Substitutions in an antibody Fv against a SirA family protein

The surface covered by this antibody Fv was a mostly helical face of a SirA family protein from Sulfolobaceae. Methionines, alanines and valines gave the face broad nonpolar patches, interspersed with acidic side chains and glutamines, and a short loop of small residues adjoined it. All structures and binding outcomes described here were computed predictions, with no experimental measurements behind them.

The target sequence was: MSEEVDLTKQSGGCGANSPAVTLMKTWLEKGGNRNIKVVATPGVQVDQVEMWVAAMSEQGVKLIEKKIEDGKVVFTISLP

The starting Fv was: VH: EVTLKESGPALVKPTQTLTLTCTFSGFSLSTTPVAIGWIRQPPGKALEWLANILWSGYIYYNPSLKNRLTISKDTSKNQVVLTMTNMDPVDTATYYCARTRFIGFDVWGQGTMVTVSS VL: DIQMTQSPSSLSASVGDRVTITCLASEDIGIMLAWYQQKPGKAPKLLIYAASLLKSGVPSRFSGSGSGTDYTLTISSLQPEDFATYYCQQVLDYPYTFGGGTKVEIK

Predicted complex (target, then binder):
Amino acid sequence: MSEEVDLTKQSGGCGANSPAVTLMKTWLEKGGNRNIKVVATPGVQVDQVEMWVAAMSEQGVKLIEKKIEDGKVVFTISLP
Amino acid sequence: EVTLKESGPALVKPTQTLTLTCTFSGFSLSTTPVAIGWIRQPPGKALEWLANILWSGYIYYNPSLKNRLTISKDTSKNQVVLTMTNMDPVDTATYYCARTRFIGFDVWGQGTMVTVSS
Amino acid sequence: DIQMTQSPSSLSASVGDRVTITCLASEDIGIMLAWYQQKPGKAPKLLIYAASLLKSGVPSRFSGSGSGTDYTLTISSLQPEDFATYYCQQVLDYPYTFGGGTKVEIK
């Protein structure tokens, strides 16, 4: 079941609402073995998503696709 | 193999400005989604984070030191430079540069000892 | 700033002992916690990230656990090469604060 994580609706770029924390919770609390879509505002959010995917690549997280849609960036990420 | 190495003066007088260079290899800061940070450790004491600079150019400073710190990068030379103004004997420490993706610092330089003394 | 309180500040143990080190955060850090090992005269090495995930090449006798504010590093069977100081670090929010360290001495 595909899940969409919309980071653009969050007010913070750090702390408990940061992209990295949100993605970590999405994977570790809701489970893997699936793809998710992540919507981010260009800038800090995109940077953190890219860094998170790179950091978790050792654990099997993969970037499947990155698209620009209506001034936002949409990632498709495989969670093992 | 990813490596980082710090360079700069071993001795600095009080009030002077310290400039440290981190030279790294095994990745490009222009295309790899990582950050380079600086951490210091006074002799026998705990680690203190100083600053991060992201491949994208975003910069984060420790708020307690932000008026004294400047971090910059030269991606063509694989270098990150930290400048710290108005040095004081309490700033005596080993200074490390290290790579991070916000989950922790996964590769560290060997460190460079900086003594601040008259 | 998020403060990290690490305990004990030092301990002595024998080879083969189970060692437990704790780290308390002043607020919920959402498993955004790293553990480092530092030997005298050397840079820290990352052992564990995201509270419980072992960095590649780290021996399986090291494990991490915890959530919220309470985190633990465990060495299941202490080896002579594990003599070091151990640090936790929260990586949730700037400034990225470290714990005060735990010095592990081998008897």

Residues are numbered sequentially along each chain, not by an antibody numbering scheme. Binder residues carry the prefix VH or VL, and those without a prefix belong to the target. Each candidate was made from the incumbent, the best design up to that point, and was compared with it.

In the starting model, VH lay along the target helix that carried D47, E50, M51 and A55. All three of its complementarity-determining regions (CDRs) converged on M51. VL covered the far end of that stretch, at M56, E58 and Q59, along with V21 and M24 on another helix and the loop residues C14 and G15.

The first candidate combined VH F102T and VH I103W in CDR-H3. In the model, the pair appeared to leave the Fv worse at binding the target. VH F102 had rested against Q48 and M51, and VH I103 against A55 and M56, but the altered Fv could not be placed on the target with confidence. Threonine may have supplied too little nonpolar surface, or tryptophan may have been too bulky for the space that isoleucine filled. Neither could be blamed individually, and both were dropped.

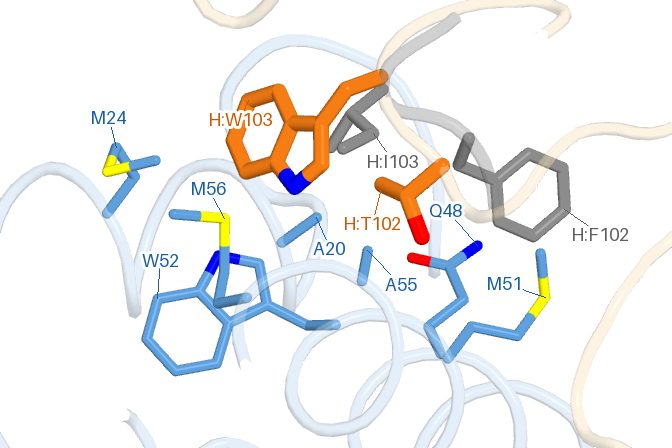
VH F102T and VH I103W, with old side chains in gray, new ones in orange, and target residues including Q48, M51, A55 and M56 in blue. Only one of the repeated predictions is pictured each time, with dashes for its possible hydrogen bonds; the text follows the consensus of the predictions, so the two can differ.

The next substitution, VH Y58F in CDR-H2, had no expected effect on affinity. The tyrosine had lain against V44, and the phenylalanine kept that contact while also meeting G43 and D47. These side chains differ only by a hydroxyl group, so the ring was probably the useful part. The wider contact brought no evident advantage, and the tyrosine stayed.

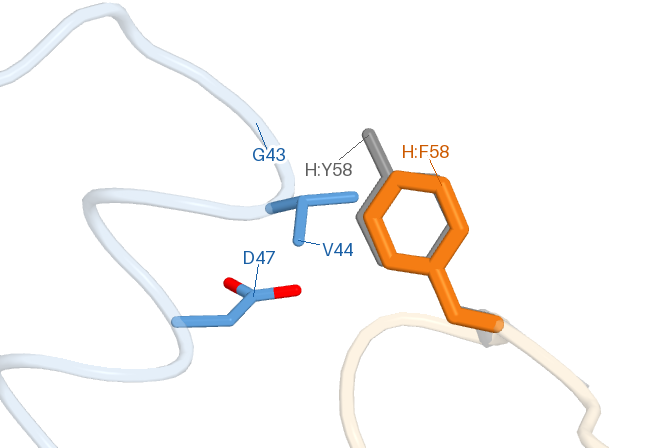
VH Y58F beside target residues G43, V44 and D47.

An Fv carrying VH V34I in CDR-H1 was predicted to match the incumbent in binding. Valine only grazed M51, and isoleucine, larger by a methylene group, did the same. A conservative exchange at the margin of a contact apparently gave the target little to distinguish, and it was not carried forward.

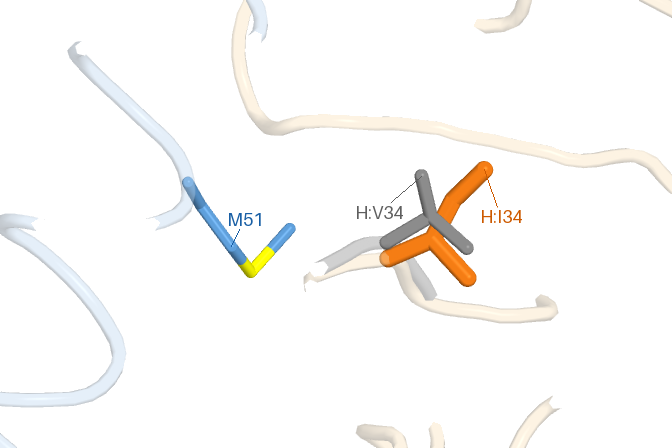
VH V34I near target residue M51.

The candidate with both VH P33N and VH S56T seemed, by computation, to bind less strongly than the incumbent. VH P33 in CDR-H1 had pressed against E50 and M51, while VH S56 in CDR-H2 had formed a hydrogen bond to D47. No reliable bound arrangement emerged for the variant. Asparagine would replace a rigid, nonpolar ring with a flexible, polar group, and the extra methyl of threonine might hinder the approach of its hydroxyl to D47. Either could have been responsible, and the pair was set aside.

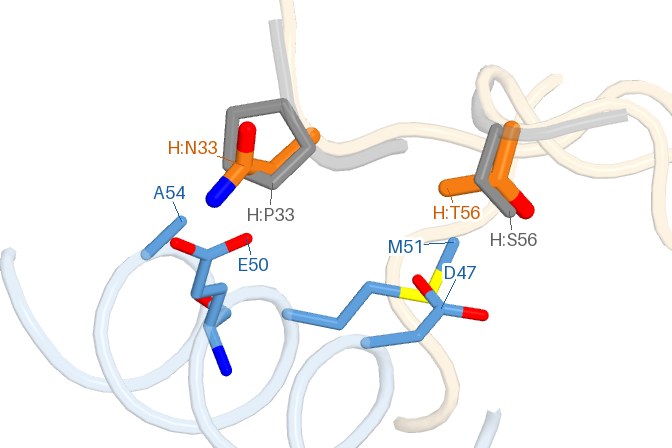
VH P33N and VH S56T with target residues D47, E50, M51 and A54.

With VL L53Q in CDR-L2, the prediction was that affinity probably sank below that of the incumbent. The leucine had leaned on Q59, whereas the glutamine variant gave no trustworthy model of the complex. A polar partner for Q59 might look attractive, but a glutamine also has methylene groups against which a leucine can pack. Loss of that packing was a plausible explanation, and leucine was retained.

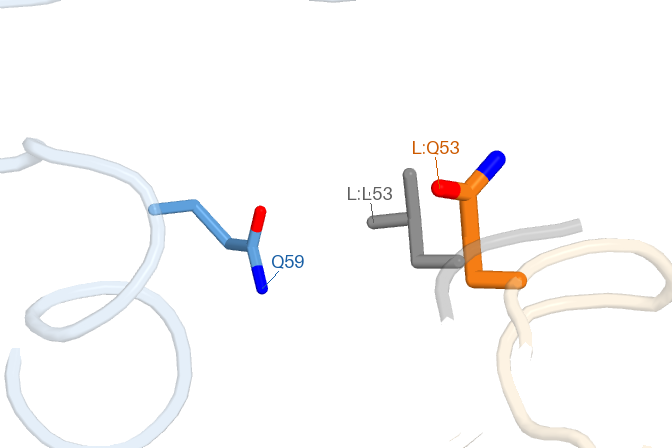
VL L53Q beside target residue Q59.

VH Y60P, in CDR-H2, appeared in the model to make the Fv a poorer binder. The tyrosine had only brushed V44, and with proline the position of the Fv on the target became uncertain. So slight a contact hardly explained the result. Proline restricts the backbone and lacks an amide hydrogen, so it may have distorted the segment that presented VH L54, VH S56 and VH Y58 to the target. The incumbent stood.

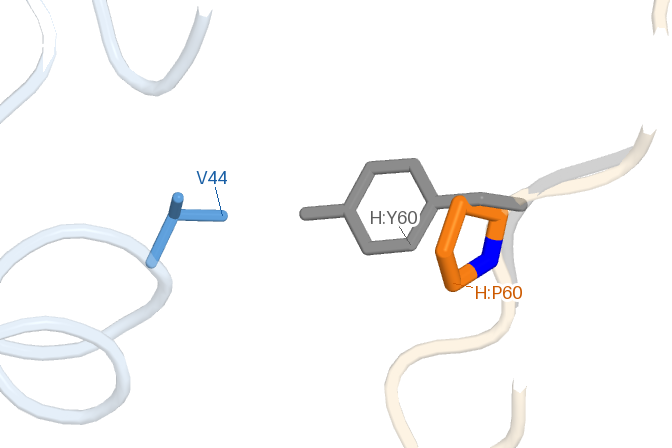
VH Y60P near target residue V44.

For VL D93E in CDR-L3, no change in affinity was expected. Aspartate had sat against C14, while the longer glutamate made only glancing contact with G15. The negative charge was conserved, and the result suggested that close packing on C14 contributed little. The starting design remained the incumbent.

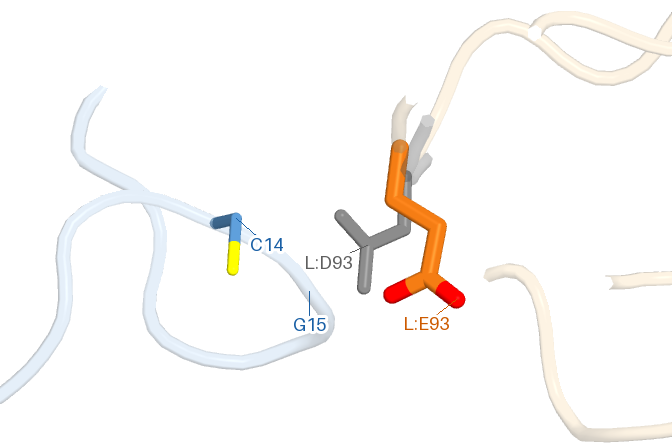
VL D93E alongside target residues C14 and G15.

The Fv bearing VH F102L in CDR-H3 outperformed the incumbent in predicted binding. Leucine met the same partners as phenylalanine, Q48 and M51, and the neighboring VH R101 gained a hydrogen bond to the backbone of A54. A smaller side chain that was still hydrophobic may have let the loop settle more comfortably on the helix. The earlier threonine was also smaller, but it was polar and had come with a second substitution, so it was no clean test of size. VH F102L was carried forward in the new incumbent.

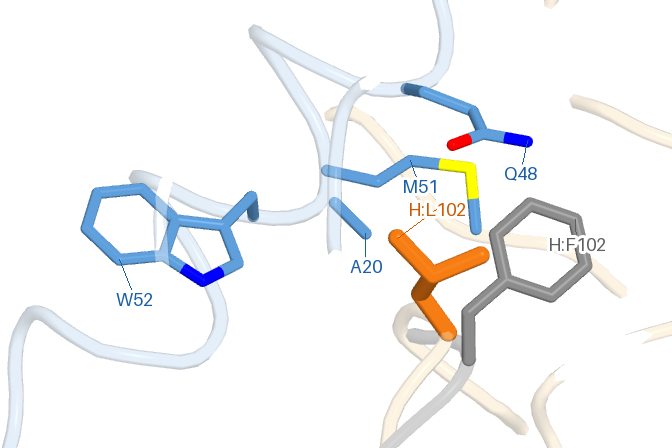
VH F102L among target residues A20, Q48, M51 and W52.

The VH T32Y candidate seemed in the model to bind about as strongly as this incumbent. Neither threonine nor tyrosine kept a steady contact with the target from this CDR-H1 position. Although the adjacent VH P33 lay in the interface, the added ring evidently found no partner, and the substitution was not kept.

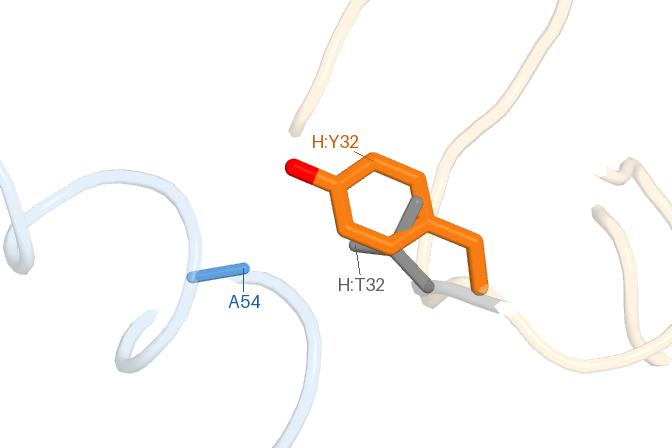
VH T32Y with target residue A54.

With VL I31L in CDR-L1, modelled affinity probably stayed level with that of the incumbent. Both isomers packed against M24. Elsewhere, VL M32 gained contact with A20 and VL L53 with M56, but these additions brought no discernible benefit. Either aliphatic shape seemed to suit the methionine, and isoleucine remained.

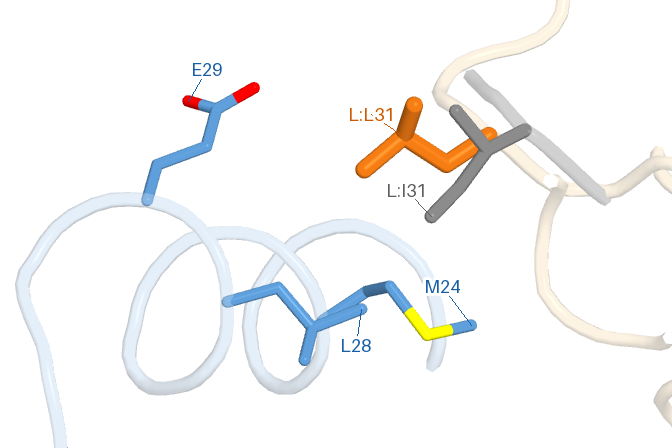
VL I31L near target residues M24, L28 and E29.

VL L54V in CDR-L2 appeared to leave the modelled Fv no better or worse at binding. Leucine and valine each barely reached Q59, so shortening the side chain presumably removed little from the interface. The incumbent was unchanged.

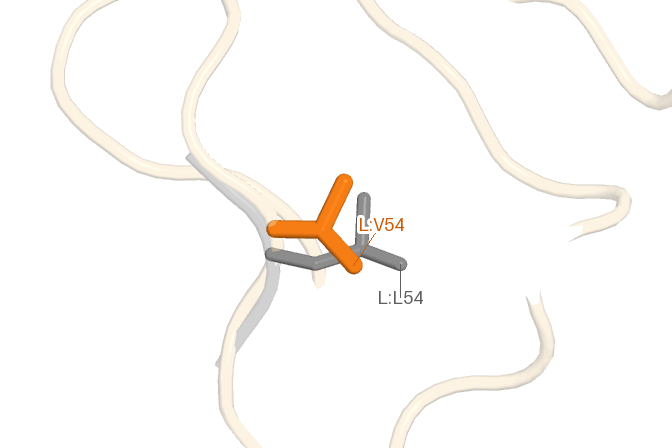
VL L54V, with no target residue close enough to be drawn.

The computed effect of VH T100M, in CDR-H3, on affinity was detrimental. Threonine and methionine alike only skimmed M51, but the contacts around them shifted. VH L102 lost Q48 and M51 and met A55 instead. VH R101 gave up its packing on A54 and formed a salt bridge with E58, while VH P33 picked up A54. The longer side chain seemed to have displaced the loop, and the new salt bridge apparently did not repay the lost packing. Threonine was kept.

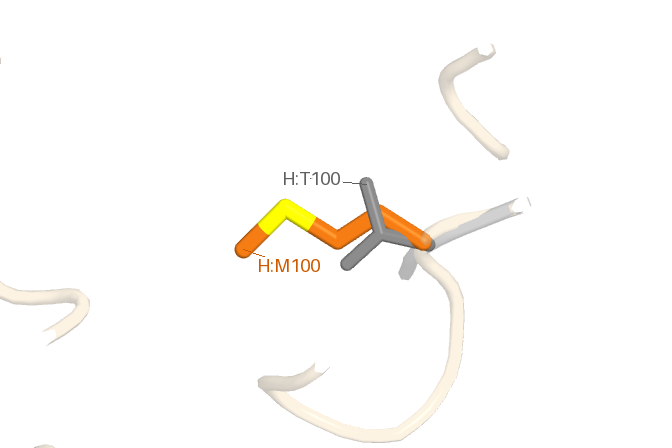
VH T100M, with no target residue within drawing range.

The candidate carrying VL Y49W, a framework substitution, was predicted to bind less well than the incumbent. Tyrosine had rested on M56 and made hydrogen bonds to E58 and Q59. Tryptophan packed against M56 and Q59 but formed neither bond. The backbone hydrogen bond from VL S56 to E58 and the contact of VL I31 with M24 also disappeared, although VH P33 gained A54. This site appeared to need both a ring for the methionine and a well-placed hydroxyl for its polar neighbors, so the tyrosine stayed.

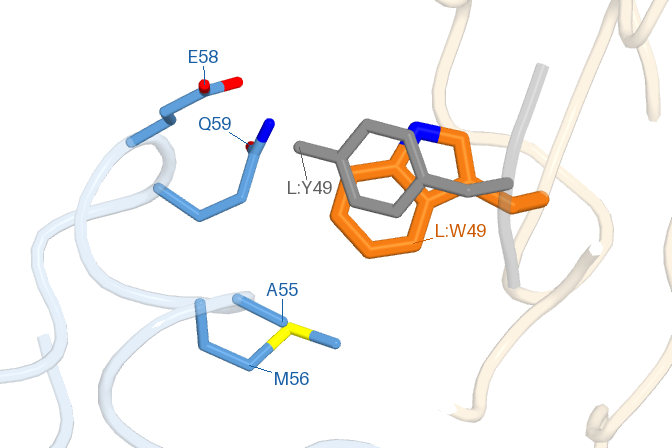
VL Y49W with target residues A55, M56, E58 and Q59.

The VL G30H candidate seemed, in the prediction, to bind more strongly than the incumbent. Glycine had made no lasting contact from this CDR-L1 position, whereas histidine lay against A16 and V21. In addition, VL Y49 gained packing on E58, and the backbone of VL L54 formed a hydrogen bond to Q59. The imidazole ring probably helped by covering nonpolar surface beyond the reach of glycine. VL G30H joined VH F102L in the incumbent.

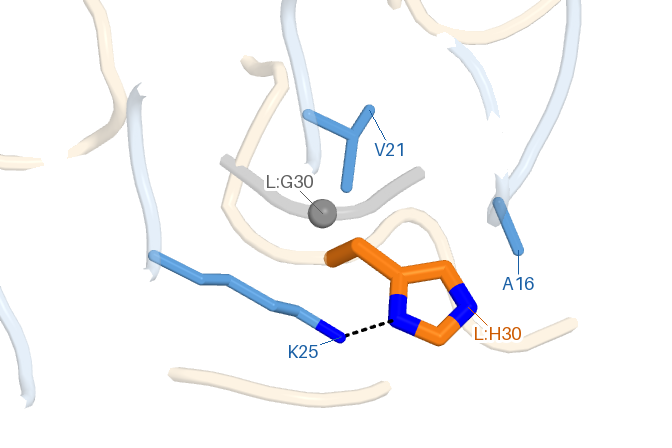
VL G30H beside target residues A16, V21 and K25.

The computed affinity of the VL D93N candidate probably remained on a par with that of the incumbent. In this background the aspartate touched C14 and G15 only lightly, and asparagine made a hydrogen bond to the backbone of G15. An exposed hydrogen bond often just replaces one to water, which may explain the absence of a gain. Together with the glutamate result, this suggested a position tolerant of modest changes in length or charge. Aspartate was retained.

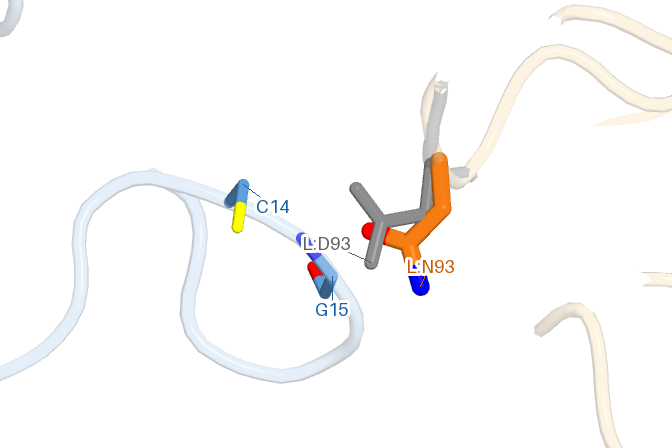
VL D93N alongside target residues C14 and G15.

VH W55Y in CDR-H2 and VH R101K in CDR-H3, made together, appeared in the model to leave the Fv better at binding. In the incumbent, the tryptophan had packed against D47 and M51. Tyrosine preserved those contacts and added hydrogen bonds to D47 and E50. Lysine lay on A54 and A55 as arginine had, but without the bond to the A54 backbone. Elsewhere, VH Y58 gained contact with G43, and the backbone bond from VL L54 to Q59 was lost. A hydroxyl placed among carboxylates offered a reasonable explanation, but neither substitution was tested alone, so the credit belonged to the pair. Both were carried forward.

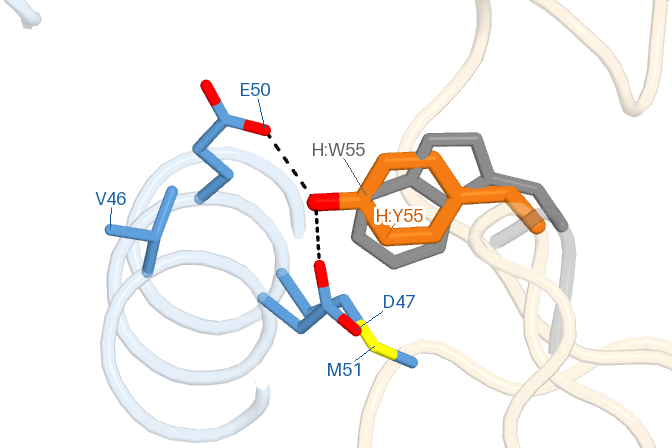
VH W55Y with target residues V46, D47, E50 and M51.

VL I31L was then tried in the new incumbent, with no effect on affinity expected. Isoleucine had packed against M24, while leucine this time only grazed L28. VH L102 gained contact with A20, and VL L53 with M56. Those gains may have offset the loss, or the contact with M24 may have mattered little. The substitution was not adopted.

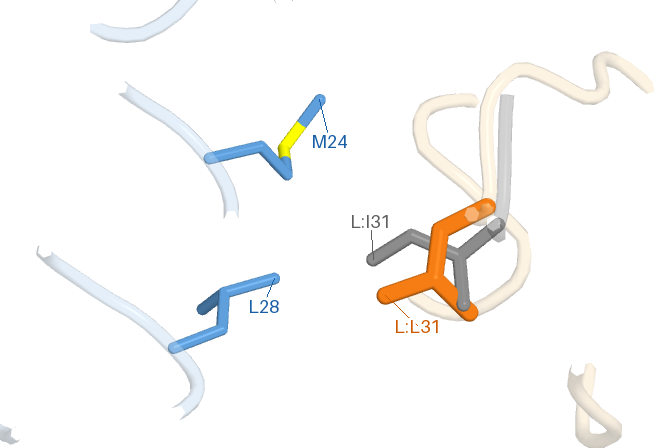
VL I31L near target residues M24 and L28.

The best design of the series therefore carried VH W55Y, VH R101K, VH F102L and VL G30H. It ranked far above the starting Fv in predicted binding, and its interface was modelled with confidence.

Its sequence was: VH: EVTLKESGPALVKPTQTLTLTCTFSGFSLSTTPVAIGWIRQPPGKALEWLANILYSGYIYYNPSLKNRLTISKDTSKNQVVLTMTNMDPVDTATYYCARTKLIGFDVWGQGTMVTVSS VL: DIQMTQSPSSLSASVGDRVTITCLASEDIHIMLAWYQQKPGKAPKLLIYAASLLKSGVPSRFSGSGSGTDYTLTISSLQPEDFATYYCQQVLDYPYTFGGGTKVEIK

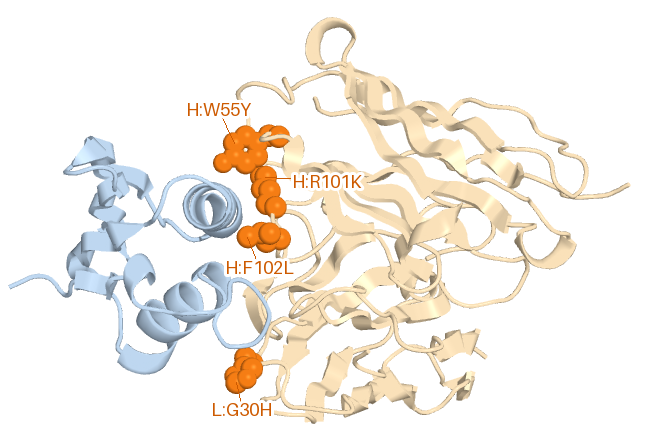
The whole final complex, with the target in pale blue, the Fv in pale orange, and side chains that differ from the start as orange spheres.

Against this target, the predictions favored moderately sized hydrophobic side chains along the helix bearing M51. Leucine was preferred to phenylalanine at VH 102, against Q48 and M51, with VH P33 and VH L54 also surrounding M51 and VH I103 covering A55 and M56. Where nonpolar surface bordered acidic residues, the favored design used tyrosine: VH Y55, introduced together with VH K101, bonded to D47 and E50, and VL Y49 to E58 and Q59. VH S56 also bonded to D47, while E58 received a salt bridge from VL K55 and a backbone bond from VL S56. The models further preferred histidine to glycine at VL 30, against A16, V21 and K25, and leucine to glutamine at VL 53.

The changes tried at VH 32, 34 and 58 and at VL 31, 54 and 93 made little predicted difference, even when they added contacts. The predictions argued against proline at VH 60 and methionine at VH 100, both probably through effects on loop shape, and against tryptophan at VL 49. They also disfavored the pairs VH F102T with VH I103W and VH P33N with VH S56T, each of which put a polar side chain where a nonpolar one had rested on M51.